The starting design was a 121-residue nanobody, modelled with all three of its CDR loops against an N-acetylmuramoyl-L-alanine amidase from Paenibacillaceae.

Target sequence: MKKQSGKRGAPMQIVGIILHHSICPCINGKGYDFFVTKDSTVLLSPERADPSFLHVCLEGDFSGGLPLKASQKEQLFVVQKLMGALSNRMGFNAGHIYPHTRTCPGEKFPWEELVISSPGGYH

Starting design: QWQLVESGGGLVQAGGSLRLSCTASGRIPPYSPGGWYRQTAGNEREWVAFIYAAGDTEYADSVKGRFTISRDNAKNTVYLQMNSLKPEDTAVYYCARETISVRSGGFKTYWGQGTPVTVSS

Predicted complex (target, then binder):
């Protein structure tokens, strides 16, 4: 047995996702775990930034809200897929996605776009 | 449904301190952003301080260095420590908690009932 945490159970469980956009300077030792480029390519960090949250950063500026550019719609579709895959794989509630701060990813960020793409939600 | 239960306000002399508490009763994620707004008579609510899911904090310029926001996730409670209080801090302080629910279709803010704070000169 290597080492035991000082707490009962597994305190390093991922409990949700923190969403960023790339115009926010995030230099605090907690880099991004996933970076979604303007071409909707997902770049992975080799090292976890935060023991409790997965950090997902959208390349670009999402402060303006709706309407989204076609590329931004594509980026949000990728985030929705990440939310589903990561929540299932790591056992956290898929609805636990949170902003980084008041202005990141922006006060006008269209959070409802992350739920409307559900197969059951738009016949 | 859930409610926010606020406490800690009152009357204090300038230079004094108060600590506000806001506990969410019911089913709200413990990491939901939370904080305070304040309101004086005849004015809109003014944003004061917030703590976000990963622990980042933000403060209005008028309170930076004097107010400290924190939370206890096990108790689903956020705290506002208000030091070096000034008469200009006199207001009703409203706790706010923000949640994003994929089921409810987006961003929602829940408000407390308000906690009066009076700072006498």
């Amino acid at each position: 047995m290597k080492k035991q945490s000082g707490k009962r159970g597994a305190p390093m469980q991922i409990v949700g996702i923190i969403l960023h956009h790339s115009i926010c300077p995030c230099i605090n030792g907690k880099g991004y775990d996933f970076f979604v480029t303007k071409d909707s390519t997902v770049l992975l960090s080799p090292e976890r930034a935060d023991p409790s949250f997965l950090h997902v950063c959208l390349e670009g500026d999402f402060s303006g809200g709706l309407p989204l550019k076609a590329s931004q719609k594509e980026q949000l579709f990728v985030v929705q897929k990440l939310m589903g895959a990561l929540s299932n794989r790591m056992g956290f509630n898929a609805g636990h996605i949170y902003p980084h701060t008041r202005t990141c990813p922006g006060e006008k960020f269209p959070w409802e776009e992350l739920v409307i793409s559900s197969p059951g939600g738009y016949h | 449904q859930w409610q926010l239960v606020e406490s800690g306000g009152g009357l204090v002399q300038a230079g004094g301190s108060l600590r506000l508490s806001c506990t969410a009763s019911g089913r709200i994620p413990p990491y939901s952003p939370g904080g305070w707004y304040r309101q004086t008579a005849g004015n809109e609510r003014e944003w004061v301080a917030f703590i976000y899911a990963a622990g980042d904090t933000e403060y209005a310029d008028s309170v930076k260095g004097r107010f400290t926001i924190s939370r206890d996730n096990a108790k689903n409670t956020v705290y506002l420590q208000m030091n070096s209080l000034k008469p200009e801090d006199t207001a009703v302080y409203y706790c706010a908690r923000e949640t994003i629910s994929v089921r409810s279709g987006g961003f929602k803010t829940y408000w407390g009932q308000g906690t009066p704070v009076t700072v006498s000169s």

All structures and effects described here were computed, and remain plausible but untested predictions. Numbering runs sequentially along each chain and follows no antibody scheme.

The binder sat mainly along the target stretch from G95 to R102. In CDR2, Y52 lay against target H100, T101 and R102. Binder Y52 and E58 hydrogen-bonded to the R102 backbone, and binder D56 to H100, while framework W47 also touched R102. Binder Y31, A53 and A54 covered a hydrophobic patch formed by target V15, I18, F53 and Y98, and binder P29 met target H96. In CDR3, I100 and F107 rested on target W111, and V102 on target G95.

## Variant 1: position 52

When Y to F at position 52 was applied to the binder, predicted binding stayed about flat. Phenylalanine kept the ring against target H100, T101 and R102 but, lacking a hydroxyl, lost the hydrogen bond to the R102 backbone. That bond appeared dispensable, although a new salt bridge from binder E58 to target R102 may have compensated. The starting design remained the running best.

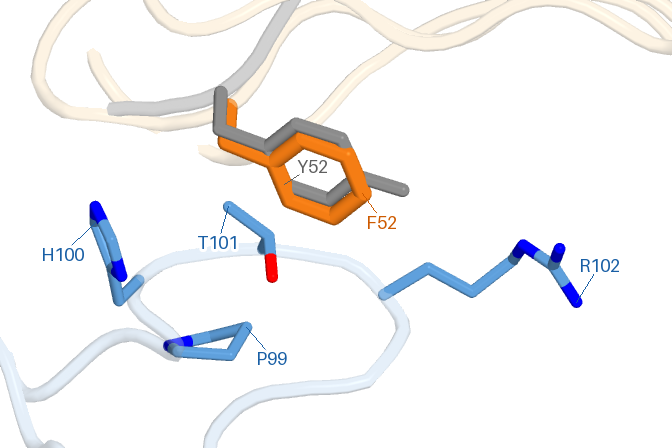
Y to F at position 52, with the old side chain in gray, the new in orange and target P99 to R102 in blue. Dashes in these pictures mark polar contacts in a single prediction; the text follows the consensus of the predictions, so the two can differ.

## Variant 2: positions 52 and 53

The likely effect of Y to W at position 52 with A to Y at position 53 was that predicted binding got weaker. Binder Y52 had lain along target H100 to R102, and A53 against target F53 and Y98, but the variant could not be placed reliably. Two enlarged neighbours may have crowded this surface, though neither was tested alone.

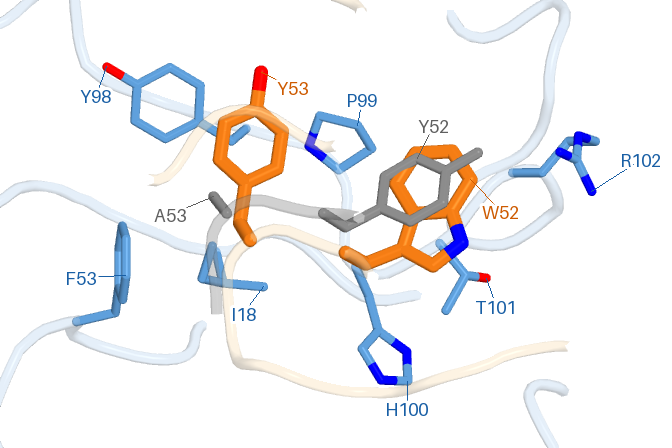
Y to W at position 52 and A to Y at position 53, near target F53, Y98 and H100 to R102.

## Variant 3: positions 32 and 52

With S to L at position 32 and Y to Q at position 52, predicted affinity was compromised. Binder S32 had only grazed target Y98, whereas Y52 had been central to the interface. No dependable binding geometry emerged, so loss of the ring was a plausible but unconfirmed cause.

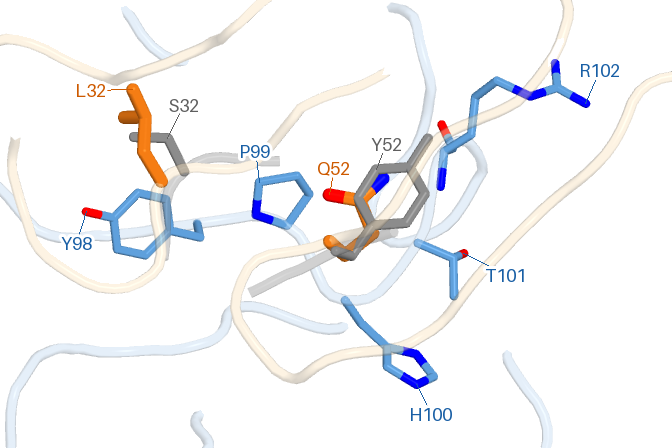
S to L at position 32 and Y to Q at position 52, beside target Y98 to R102.

## Variant 4: positions 53 and 102

When A to P at position 53 and V to L at position 102 were applied, binding was expected to persist essentially unchanged. Proline retained alanine's contacts with target F53 and Y98 and added I18. Leucine left target G95 for the hydrophobic M83, I97, L114 and I116. This extra nonpolar contact brought no net benefit, and neither substitution was kept.

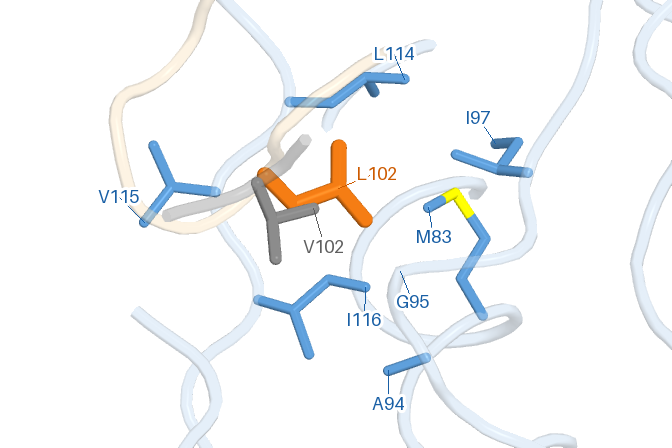
V to L at position 102, among target M83, G95, I97, L114 and I116.

## Variant 5: positions 58 and 105

Versus the running best, the variant with E to Y at position 58 and G to N at position 105 was predicted to bind about equally well. Tyrosine leaned on target T101 without glutamate's bond to the R102 backbone, and asparagine only brushed target E112. Binder D56 lost its bond to target H100, while CDR1 gained contact with target H96 and Y98. These changes may have cancelled out, and the pair was not retained.

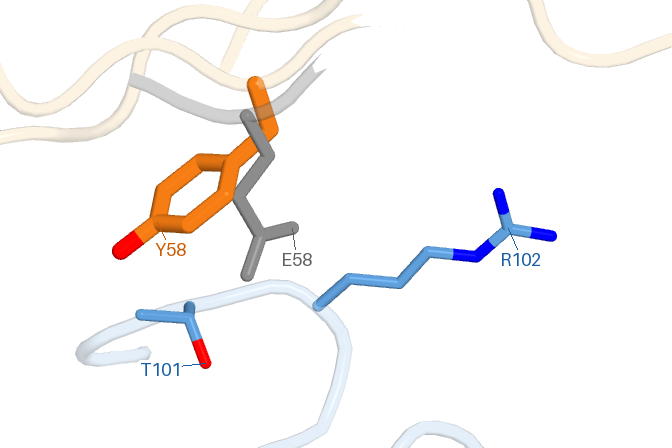
E to Y at position 58, beside target T101 and R102.

## Variant 6: position 52

Relative to the running best, Y to H at position 52 weakened the modelled association with the target. Tyrosine's fit against target H100 to R102 gave way to an uncertain placement. Since phenylalanine had been tolerated, the site seemed to prefer a largely nonpolar six-membered ring to histidine's smaller, more polar one.

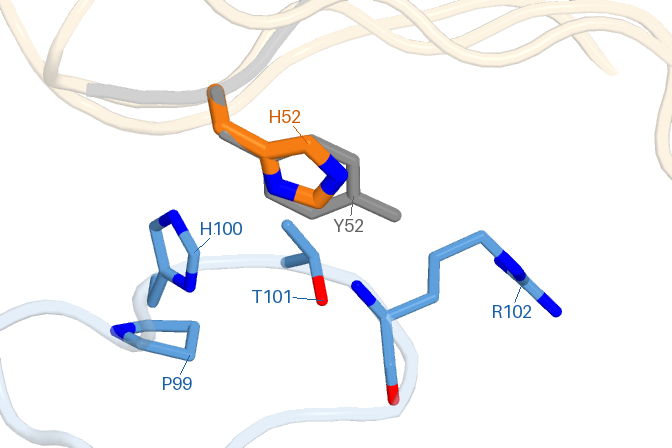
Y to H at position 52, beside target P99 to R102.

## Variant 7: position 102

When V to G at position 102 was applied, predicted binding went up. Valine had touched target G95, whereas glycine made no lasting contact, and binder P29 also eased away from target H96. The contacts did not explain the gain. Glycine may have allowed CDR3 a backbone shape less accessible to valine or leucine. This variant became the running best.

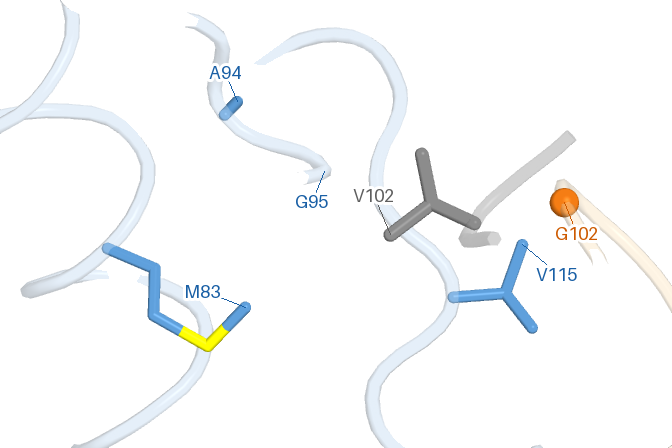
V to G at position 102, near target M83, A94, G95 and V115.

## Variant 8: positions 29 and 52

The likely effect of P to M at position 29 with Y to S at position 52 was that modelled binding got weaker. Methionine reached target H96, but serine scarcely met the stretch that tyrosine had covered. The binder shifted, bringing its F50 against target T101 and R102, while its A54, D56 and I100 lost interactions with target I18, H100 and W111, respectively. The missing ring may have driven this rearrangement, though methionine could have contributed.

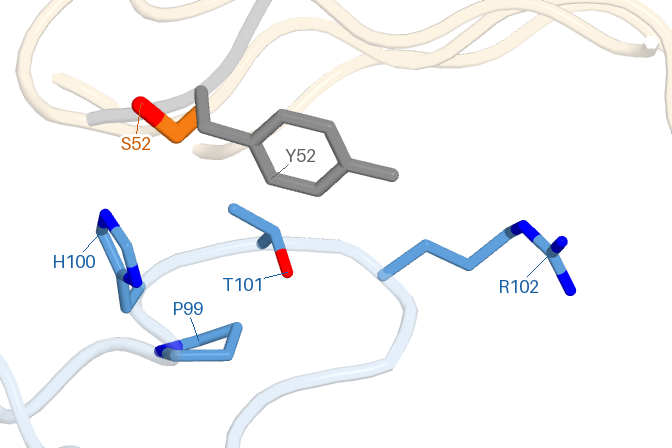
Y to S at position 52, beside target P99 to R102.

## Variant 9: positions 58 and 106

With E to L at position 58 and G to L at position 106, predicted affinity was severely compromised. Binder E58 had rested on target T101 in the running best, and leucine there met R102 instead. Binder position 106 stayed at the margin, near target E112. Such modest contact changes did not account for so large a loss, and neither leucine could be blamed individually.

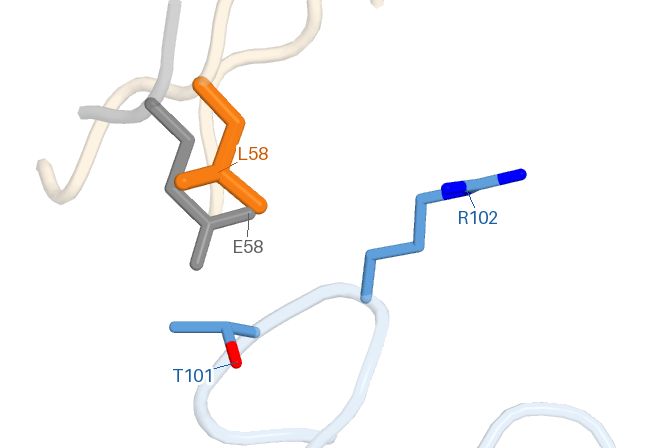
E to L at position 58, beside target T101 and R102.

## Variant 10: positions 58 and 100

When E to Q at position 58 and I to T at position 100 were applied, binding was expected to strengthen. Glutamine kept the contact with target T101 and added a hydrogen bond to the R102 backbone; unlike a carboxylate, its amide can donate as well as accept such bonds. Threonine exchanged isoleucine's contacts with target I97 and W111 for G95 and Y98, and binder Y31 gained a hydrogen bond to target H96. Either substitution could have been responsible, and both joined G102 in the running best.

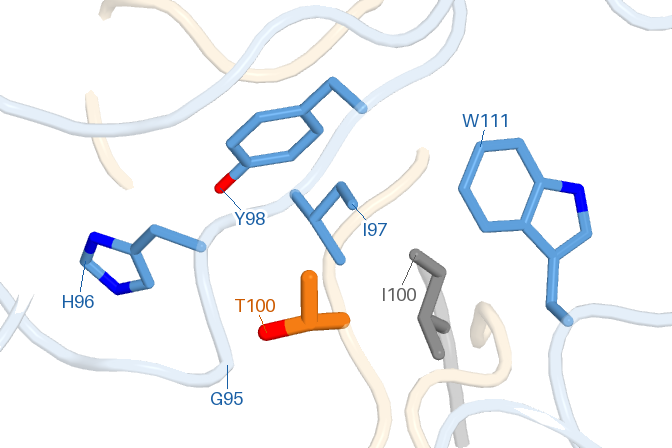
I to T at position 100, near target G95 to Y98 and W111.

## Variant 11: positions 56 and 105

Versus the running best, the variant with D to Q at position 56 and G to A at position 105 was predicted to bind about equally well. Glutamine lay against target H100 and T101 without aspartate's hydrogen bond, and binder Y31 and T100 lost contact with target Y98. Alanine settled on target L114, which glycine had only skimmed, perhaps offsetting those losses. Neither substitution was carried forward.

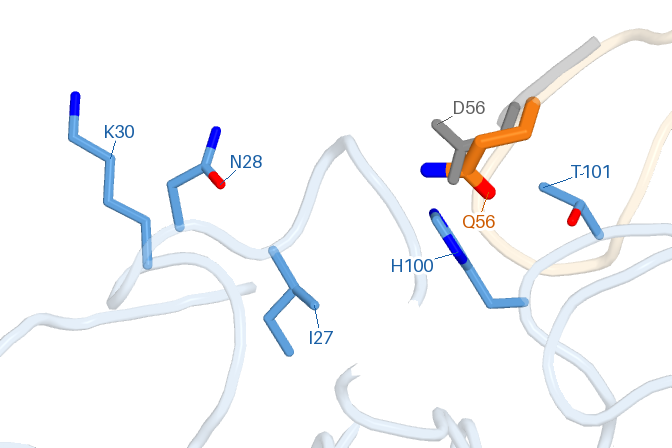
D to Q at position 56, near target K30, H100 and T101.

## Variant 12: position 106

Relative to the running best, G to N at position 106 did not appreciably alter the modelled association. Like glycine, asparagine hardly reached target E112, suggesting room for a small polar group at this edge. Binder T100 gained a bond to the target G95 backbone, while binder Y31 lost its bond to target H96. The running best stood.

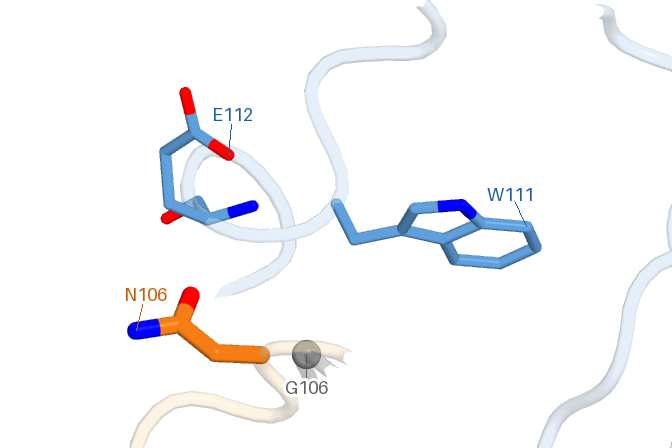
G to N at position 106, beside target W111 and E112.

## Variant 13: positions 54 and 107

When A to Y at position 54 and F to Y at position 107 were applied, predicted binding went down. Binder Y54 met target D50, H55 and H100 in place of I18, and Y107 kept target P99 and W111 but lost Y98. Hydrogen bonds from binder Y31, Y52 and D56 also disappeared. A bulky ring at position 54 may have disturbed its neighbours, although its effect was not isolated.

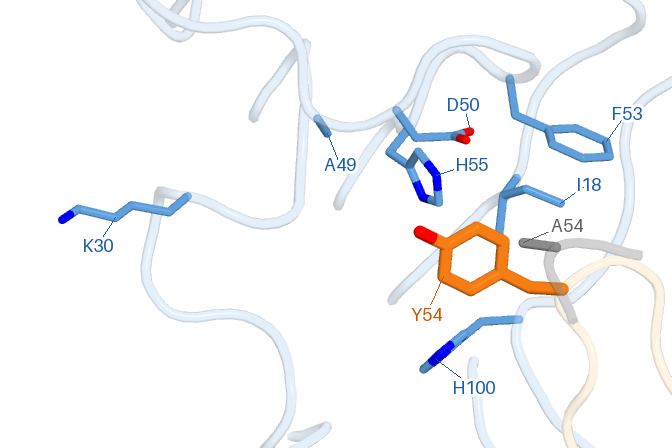
A to Y at position 54, among target I18, D50, H55 and H100.

## Variant 14: positions 29 and 107

The likely effect of P to N at position 29 with F to P at position 107 was that predicted binding got stronger. Binder P29 had no stable contact by this stage, whereas asparagine lay against target Y98 and hydrogen-bonded to it. Proline at 107 gave up target Y98, P99 and W111 for E112. The binder shifted, with its P33 meeting target P99, its A54 reaching target F53 and its T100 bonding to the target I97 backbone. The gain may have come from this resettling as a whole, and both substitutions entered the running best.

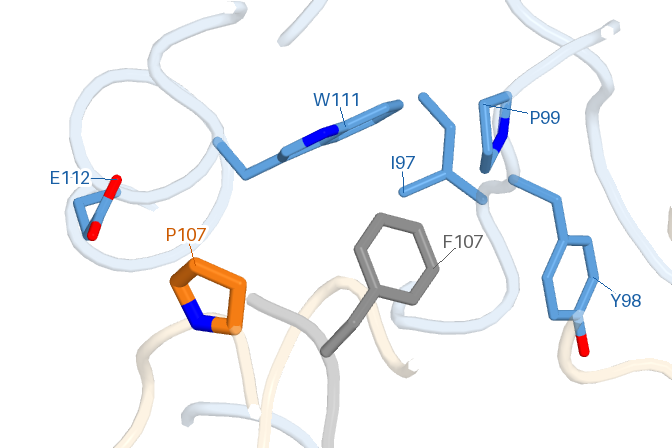
F to P at position 107, near target Y98, P99, W111 and E112.

## Variant 15: positions 32 and 52

With S to D at position 32 and Y to R at position 52, predicted affinity was severely compromised. Binder S32 had been just within reach of target Y98, and Y52 had spanned target P99 to R102. The variant had no trustworthy placement. Arginine may have been repelled by target R102, or aspartate may have been costly to shield from water.

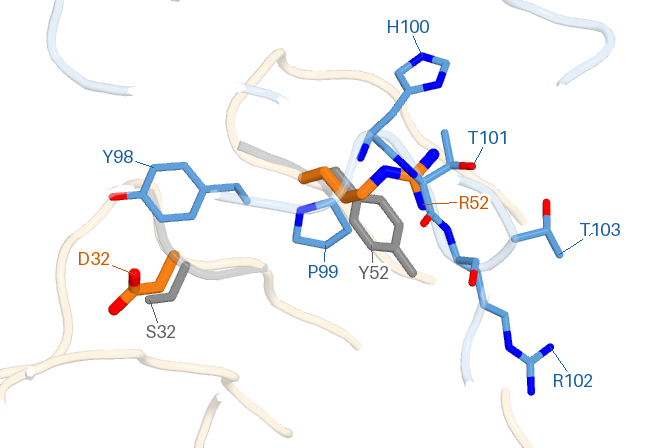
S to D at position 32 and Y to R at position 52, laid onto the earlier design's pose beside target Y98 to T103.

## The final design and what the target favored

The best design overall was variant 14, which carried N29, Q58, T100, G102 and P107. It was predicted to bind far better than the starting design, through a confidently modelled interface.

Final design: QWQLVESGGGLVQAGGSLRLSCTASGRINPYSPGGWYRQTAGNEREWVAFIYAAGDTQYADSVKGRFTISRDNAKNTVYLQMNSLKPEDTAVYYCARETTSGRSGGPKTYWGQGTPVTVSS

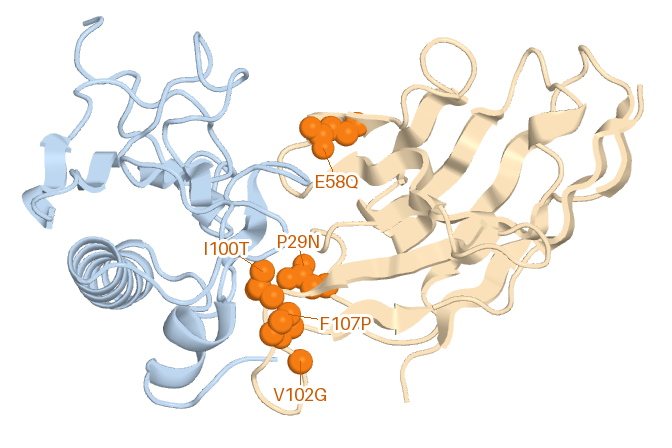
The whole final complex, with the target in pale blue, the binder in pale orange and side chains that differ from the start as orange spheres.

The predictions favored a binder that held the target stretch from P99 to R102 with tyrosine at position 52, or with phenylalanine, the only replacement tolerated. Around that ring, binder W47 supplied aromatic contact, and D56 and Q58 supplied hydrogen bonds. The hydrophobic patch around target F53 and Y98 suited an aromatic binder Y31 and small side chains at positions 53 and 54. In CDR3, the predictions preferred glycine at 102. Threonine at 100 and proline at 107, like the hydrogen-bonding asparagine at 29 in CDR1, were favored as members of pairs.

The predictions argued against histidine at binder position 52 and, from paired substitutions only, against tryptophan, glutamine, serine or arginine there. They also disfavored leucines together at 58 and 106, and tyrosines together at 54 and 107. Added hydrophobic bulk did not raise predicted affinity in these variants; the computed gains came with smaller CDR3 residues and neutral polar groups able to bond to target Y98 or the nearby backbone.